Biochemist: The target is a YxeA family protein from Enterococcus. Its site combines a largely hydrophobic helical stretch with a strand and several loops, and the binder is a 94-residue minibinder.

Target sequence: MLAIKKFMLSLGFFGLLYGGIAYMVYPQTYYVKVTQNGELCNSRIGYKSYYYKVKGYDSNGNEKKIDFSIHPYLNRPIKKNAYLKIIYNNLKQVTTYKEVKKKEVPQKVLNKIKTNYKPANN

Starting binder: SEEERLKRAQKRFLLRLFVSFIRRLDRIRREDIEKYRRQMEIYEREERERGRMSEEEEERRYRETEQYVYNPEGNEILRRIKRGAVRIHDALVD

The predicted pose of the binder on its target:
């Protein structure tokens, strides 16, 4: 009786461990339109790198605030109005980014970008 | 006794779950380290080729290459979790 209870508690513990790992490393995809200039910041290795804070959208249109820096060996900012595909997880935050064409962005995301990304200038 | 056989079977099953969990953590870490290593090889190649490629070719490579962002703090967290799991496994064996 008591040994069966301990065994079931141990199984529950492993369920939580596996669930926790899955949660931490599960890849989430976000799409971003870069509408703001990056902020040029010093990197740890002595090169300057552009830093971005952006609003990304998953394929369902859910918004998330995302920040990342361009790799310092690439000495250029992301072109204004470029679309990015960002891979994110809860352990590492942004894990990869890549420029994509507008046609690769889900239409639901494009609709959200139209309504939420209003330029401040004329 | 039958109760002792059941307890030993349950212990063996739990030890198999710990080994499986440790192996999964190792796989996640190894895959991340391998991605980092591949990205560093790409950067080293591009540095050796700097000045020999046109600006257009460099731009094309950038757009065609997924840029990996390495997070060493995340790897340290995974390493600590694995160490804890190994300690628990070893205590159960003893």
């Amino acid at each position: 009786m008591l040994a069966i209870k301990k065994f079931m508690l141990s199984l529950g513990f492993f369920g939580l461990l596996y669930g926790g790992i899955a949660y931490m490393v599960y890849p989430q995809t976000y799409y971003v339109k870069v509408t703001q200039n990056g902020e040029l910041c010093n990197s740890r290795i002595g090169y300057k790198s552009y830093y971005y804070k952006v609003k990304g959208y998953d394929s369902n249109g859910n918004e998330k605030k995302i920040d990342f820096s361009i790799h310092p060996y690439l000495n250029r900012p992301i072109k204004k109005n470029a679309y990015l595909k960002i891979i994110y997880n809860n352990l590492k935050q942004v894990t990869t980014y890549k420029e994509v064409k507008k046609k690769e962005v889900p239409q639901k995301v494009l609709n959200k970008i139209k309504t939420n990304y209003k330029p401040a200038n004329n | 006794s039958e109760e002792e056989r059941l307890k030993r079977a349950q212990k063996r099953f739990l030890l198999r779950l710990f080994v499986s969990f440790i192996r999964r953590l190792d796989r996640i870490r190894r895959e991340d380290i391998e991605k980092y290593r591949r990205q560093m090889e790409i950067y080293e190649r591009e540095e050796r080729e700097r000045g020999r490629m046109s600006e257009e070719e460099e731009e094309r490579r950038y757009r065609e290459t997924e840029q990996y962002v390495y997070n060493p703090e995340g790897n340290e967290i995974l390493r600590r979790i694995k160490r804890g799991a190994v300690r628990i496994h070893d205590a159960l064996v003893d």

How do the two fit together?

Structural biologist: Every structure and binding effect here is predicted rather than measured. The binder's first helix lays F13, L14, L17, F18, F21 and L25 along the target helix that carries F7, F14, Y18 and I21. Its second helix reaches target L74 and R76, the following loop pairs backbone to backbone with target T95 and Y97, and its third helix covers target L91. Each variant is compared with the template, meaning the best design so far.

Biochemist: What happens with D32Y and Y43N in the binder's first helix?

Structural biologist: Predicted binding is greatly reduced. In the template, D32 forms a salt bridge with target K92, and Y43 rests against target H71 and Y73. The replacements remove a negative charge at one site and an aromatic ring at the other. Either could matter, but the variant cannot be placed reliably on the target, so its contacts are unknown.

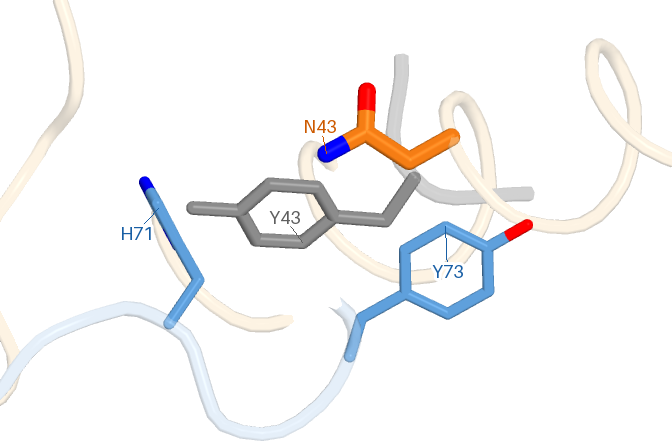
Binder replacement Y43N beside target H71 and Y73, with the old side chain gray, the new one orange and target residues blue. Throughout, dashed lines are the polar contacts of just the one model drawn; a bond that most other predictions lack is treated as absent in the text.

Biochemist: And Q10G with D32L, in the same helix?

Structural biologist: The predicted effect is strongly negative, and no dependable binding mode emerges. Glycine removes the side chain that lies against target F7 and tends to loosen helices. Leucine is close to aspartate in size but cannot pair with the charge of target K92. The two effects are not separable here.

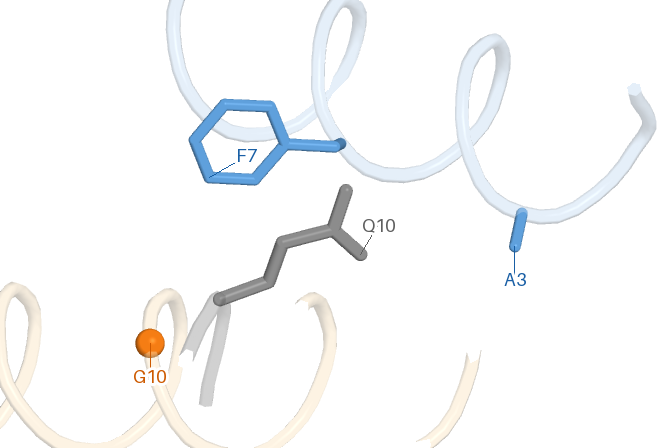
Q10G, overlaid on the template's pose, with target A3 and F7.

Biochemist: What about I28V with N71Y?

Structural biologist: The modelled interaction gets much weaker. I28, in the first helix, touches target V25, while the loop residue N71 hydrogen-bonds to the backbone of target K92. Valine has less reach, and tyrosine is unlikely to reproduce a short amide's geometry. That is inference, since the variant's position is uncertain.

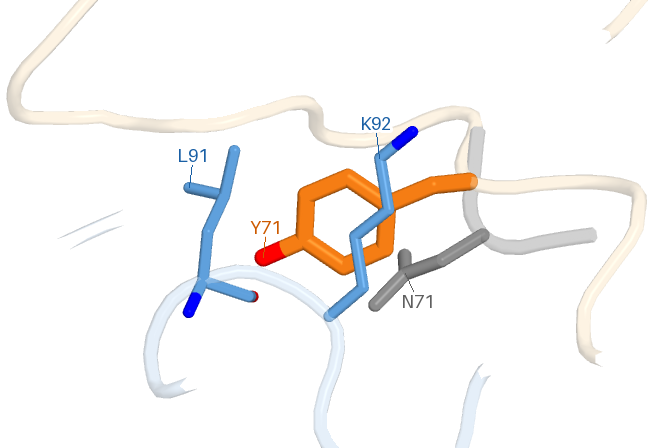
N71Y, overlaid on the template's pose, with target L91 and K92.

Biochemist: How does Q10M fare alone?

Structural biologist: It is predicted to impair binding. Methionine would seem a reasonable substitute for the glutamine against target F7, but there is no trustworthy model of the new complex, and the original contact doesn't explain the loss.

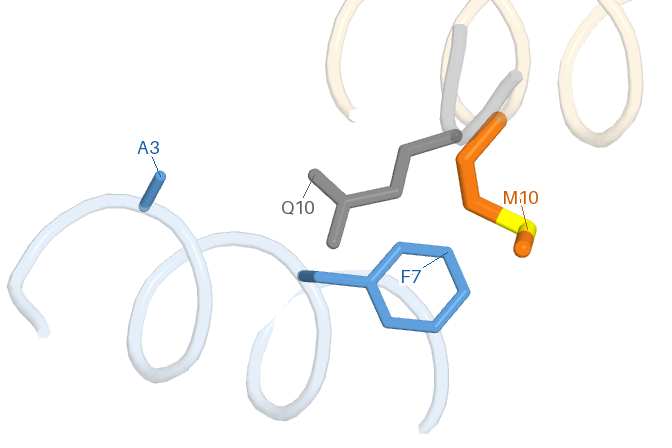
Q10M, overlaid on the template's pose, with target A3 and F7.

Biochemist: And D32A by itself?

Structural biologist: That is predicted to be highly deleterious, with no clear docking arrangement. Alanine suits a helix but lacks the carboxylate that meets target K92. This variant isolates position 32 and suggests that the salt bridge is an anchor, whose loss may also contribute to both earlier results involving D32.

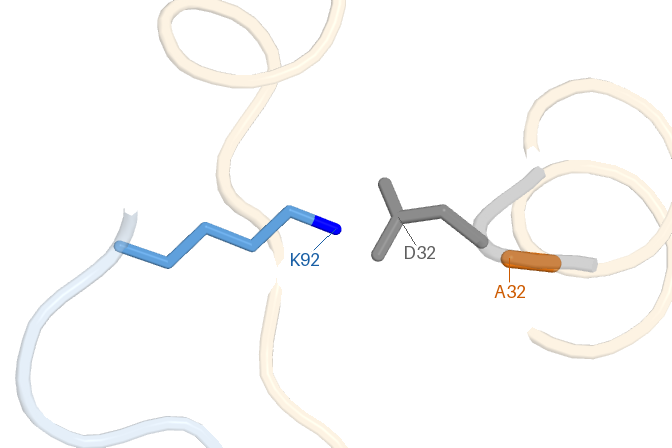
D32A, overlaid on the template's pose, with target K92.

Biochemist: What does F21L do in the first helix?

Structural biologist: Predicted binding is reduced. F21 nestles among target L17, Y18 and I21, and its backbone hydrogen-bonds to that tyrosine. Leucine's contacts can't be established, but it probably fills this hydrophobic patch less completely than the broad ring.

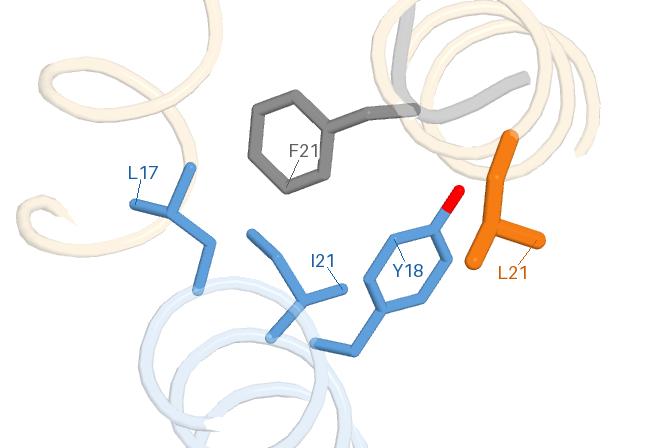
F21L, overlaid on the template's pose, with target L17, Y18 and I21.

Biochemist: How about L14G with Y68I?

Structural biologist: The modelled interaction gets weaker, and the placement is unreliable. L14 spans target F7, S10 and F14 from the first helix, while Y68 leans on target T96 from the loop. Glycine would leave a gap between the helices, and isoleucine changes the loop's surface, so either could be responsible.

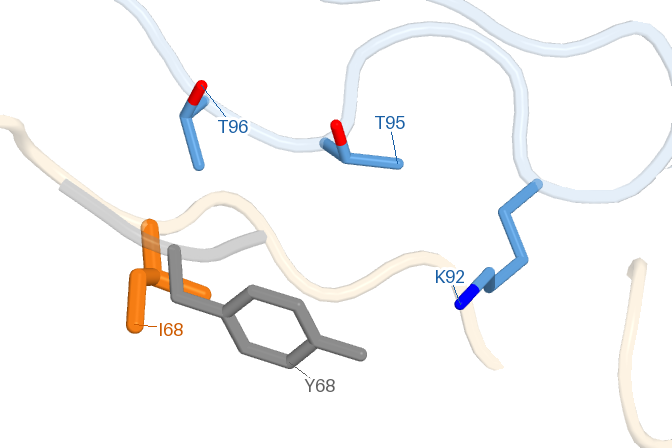
Y68I with target K92, T95 and T96.

Biochemist: And L78M, in the third helix?

Structural biologist: The predicted effect is negative. L78 makes a leucine-to-leucine contact with target L91. Methionine is also hydrophobic, so its greater flexibility or unbranched shape may be the difficulty, though the modelled complex is too uncertain to show that.

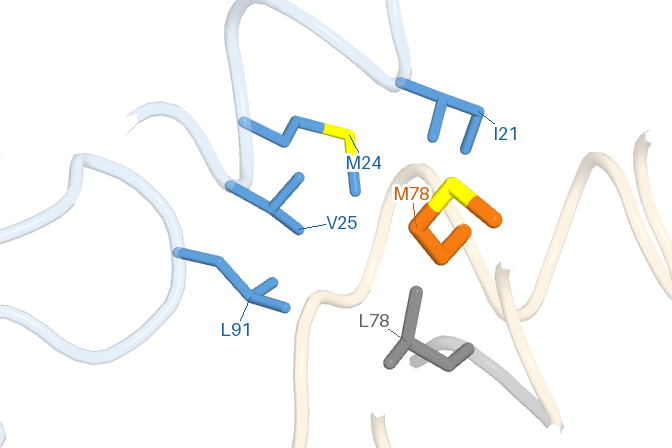
L78M, overlaid on the template's pose, with target I21, M24, V25 and L91.

Biochemist: What if L17Y accompanies L78V?

Structural biologist: Predicted binding is sharply reduced, without a credible bound arrangement. L17 sits against target F14, where tyrosine would add bulk and a polar hydroxyl. Valine may fall short of target L91 and is less comfortable in a helix. Both variants at position 78 are consistent with a preference for leucine's shape. The starting design is still the template.

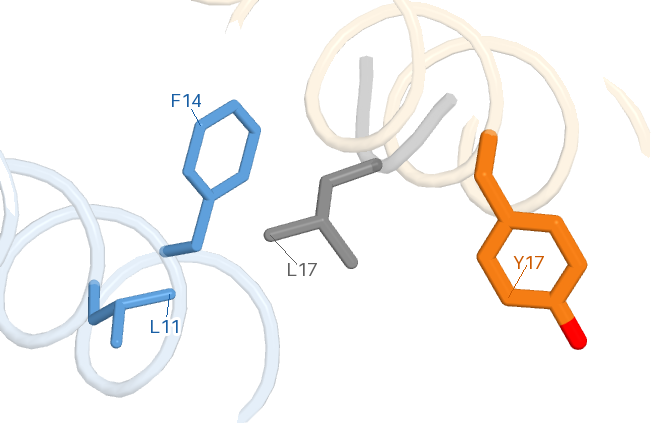
L17Y, overlaid on the template's pose, with target L11 and F14.

Biochemist: What comes of F18L with E58Y?

Structural biologist: Predicted binding is improved, and this variant becomes the template. L18 keeps the first helix's contact with target F14. In the second helix, E58 has no consistent partner, whereas Y58 lies against target R76. Binder E55 gains a salt bridge to that arginine, although binder R50 brings a like charge close and Y68 loses its contact with target T96. Better packing around the arginine may help, but neither replacement can be credited alone.

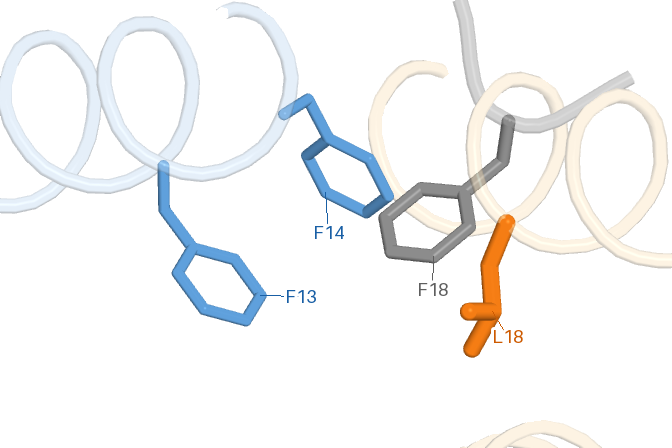
F18L with target F13 and F14.

Biochemist: And Q67H, in the loop?

Structural biologist: It is predicted to be beneficial and is carried forward. Like glutamine, histidine rests on target Y97 and makes a backbone-to-backbone hydrogen bond with it. A compact ring might fit the tyrosine better, but the unchanged contacts don't account for the gain.

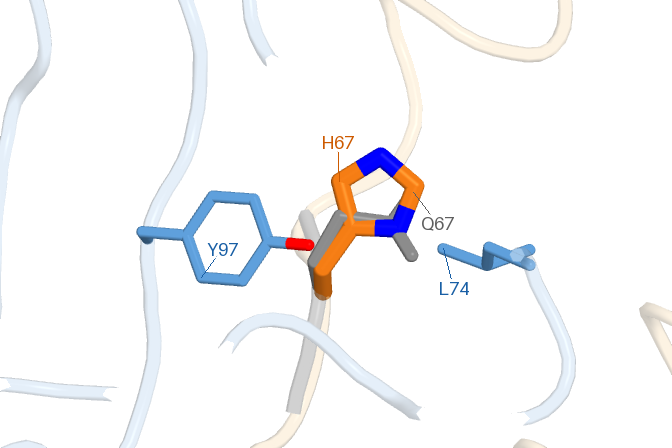
Q67H with target L74 and Y97.

Biochemist: What about G74M and N75H, early in the third helix?

Structural biologist: The modelled interaction gets stronger, so both join the template. G74 only grazes target L91 and K92, while M74 packs against both. H75 gives up the asparagine's hydrogen bond to target K92, but binder Y68 and the backbone of V69 gain bonds to that lysine. Binder Y62 also bonds to the backbone of target H71, while binder M40 and Y43 lose contact with target Y73 and L74, respectively. Methionine plausibly fills space and steadies the helix, though its contribution isn't isolated.

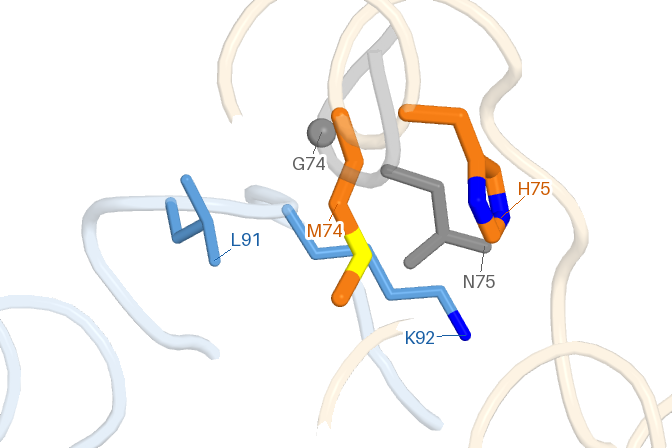
G74M and N75H with target L91 and K92.

Biochemist: How does Q10M behave on this template, alongside T65Q?

Structural biologist: Predicted binding is essentially unchanged, and neither is kept. M10 retains target F7 and adds target A3, while loop position 65 only skims target Y97 and K98 with either side chain. Some packing appears elsewhere, but binder I28 leaves target V25 and Y62 loses its bond to target H71. The gains and losses may cancel.

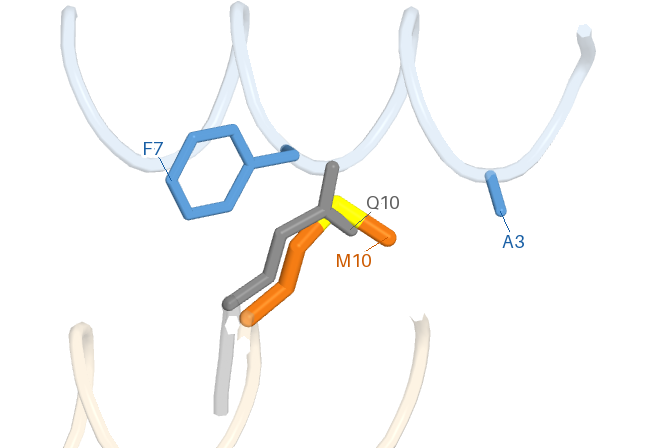
Q10M with target A3 and F7.

Biochemist: What is the effect of D32E?

Structural biologist: It is predicted to impair binding. Glutamate preserves both the packing and the salt bridge with target K92, and binder R63 even gains a bridge to target E99, but the bond from Y62 to target H71 disappears. The extra length may shift the binder. Taken together, the variants at position 32 suggest that both the charge and the short reach of aspartate matter.

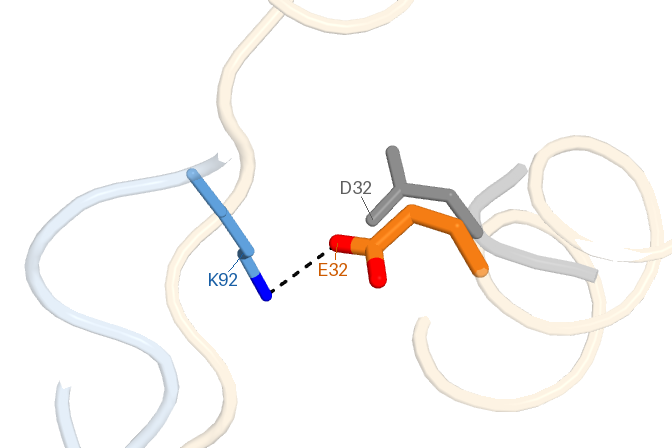
D32E with target K92.

Biochemist: And I77L, in the third helix?

Structural biologist: That replacement is predicted to be neutral, so I77 stays. Isoleucine sits against target L91, whereas leucine only brushes it, and binder I28 again loses target V25. These peripheral contacts seem to tolerate some loosening.

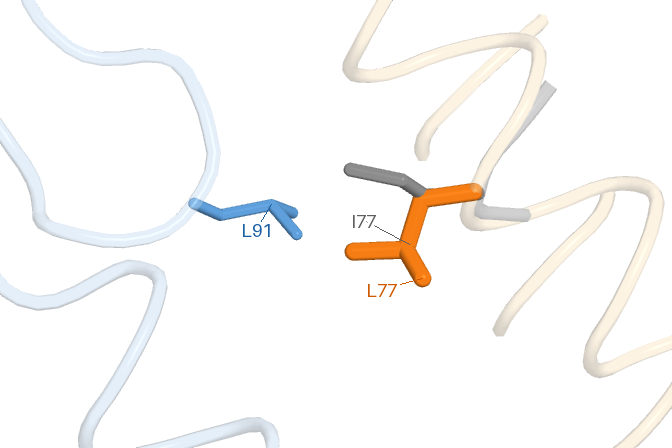
I77L with target L91.

Biochemist: What about Q10M paired with H67F?

Structural biologist: Predicted binding is reduced. M10 again adds target A3, and F67 keeps both interactions with target Y97 while reaching target L74. Despite further packing elsewhere, binder E55 loses its salt bridge to target R76, and Y62 its bond to target H71. Those polar losses might outweigh the added packing. The neutral result for Q10M with T65Q casts suspicion on phenylalanine, but Q10M alone is unfavorable on the starting design, so the cause stays open.

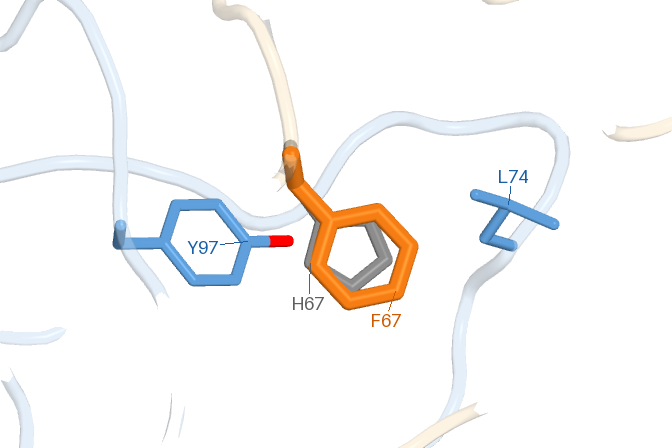
H67F with target L74 and Y97.

Biochemist: How does Y58V fare in the second helix?

Structural biologist: The modelled interaction is about the same, and the template keeps Y58. In this template the tyrosine makes only glancing contact with target Y73 and L74. Valine packs against target Y73, as do binder E46 and Y62, while E55 loses its bridge to target R76. An aromatic ring therefore seems unnecessary at position 58.

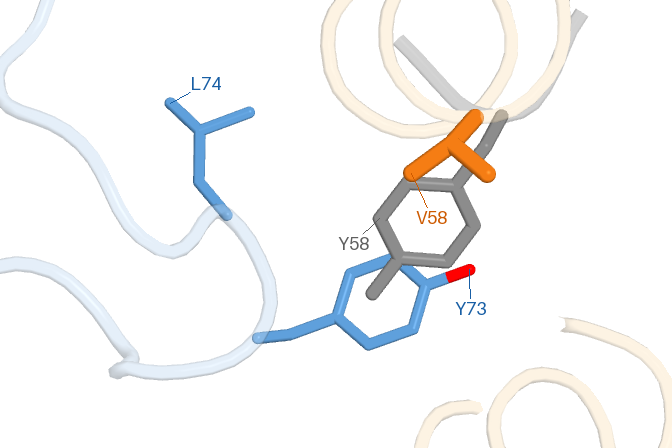
Y58V with target Y73 and L74.

Biochemist: Which design comes out best overall?

Structural biologist: The one carrying F18L, E58Y, Q67H, G74M and N75H. Its predicted binding is greatly improved over the start, and its interface is modelled with confidence.

Its sequence is: SEEERLKRAQKRFLLRLLVSFIRRLDRIRREDIEKYRRQMEIYEREERERGRMSEEEYERRYRETEHYVYNPEMHEILRRIKRGAVRIHDALVD

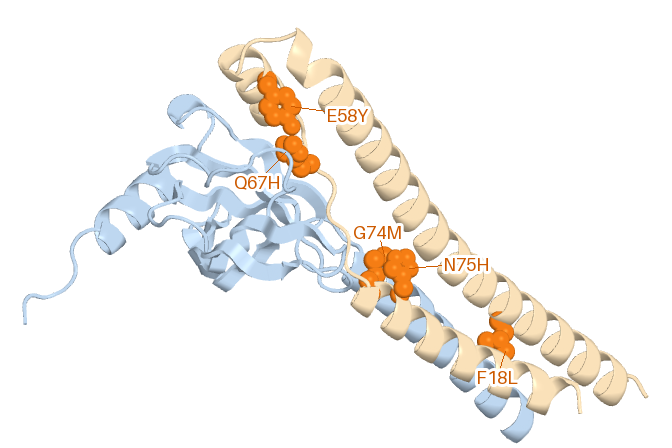
The whole final complex, with the target pale blue, the binder pale orange and side chains that differ from the start as orange spheres.

Biochemist: So what does this target want from a binder?

Structural biologist: Along the target helix, the predictions favor a hydrophobic binder face with phenylalanine at 21 and, on the evidence of paired replacements, leucines at 14 and 17. Leucine serves at 18, and glutamine remains the preferred choice at 10. Around target L91 and K92, they favor the short, acidic D32, leucine at 78 and the M74 and H75 pair, with N71 bonding to the target backbone. At the target strand, the best design pairs its backbone through positions 67 and 69, with histidine favored at 67. Positions 58 and 77 allow some latitude.

The predictions argue against removing or lengthening the acid at 32, shrinking F21 or reshaping L78. Less directly, they disfavor glycine at 10 or 14, tyrosine at 17 or 71, asparagine at 43 and phenylalanine at 67. Extra hydrophobic contact does not reliably improve predicted binding when hydrogen bonds or salt bridges are lost along with it.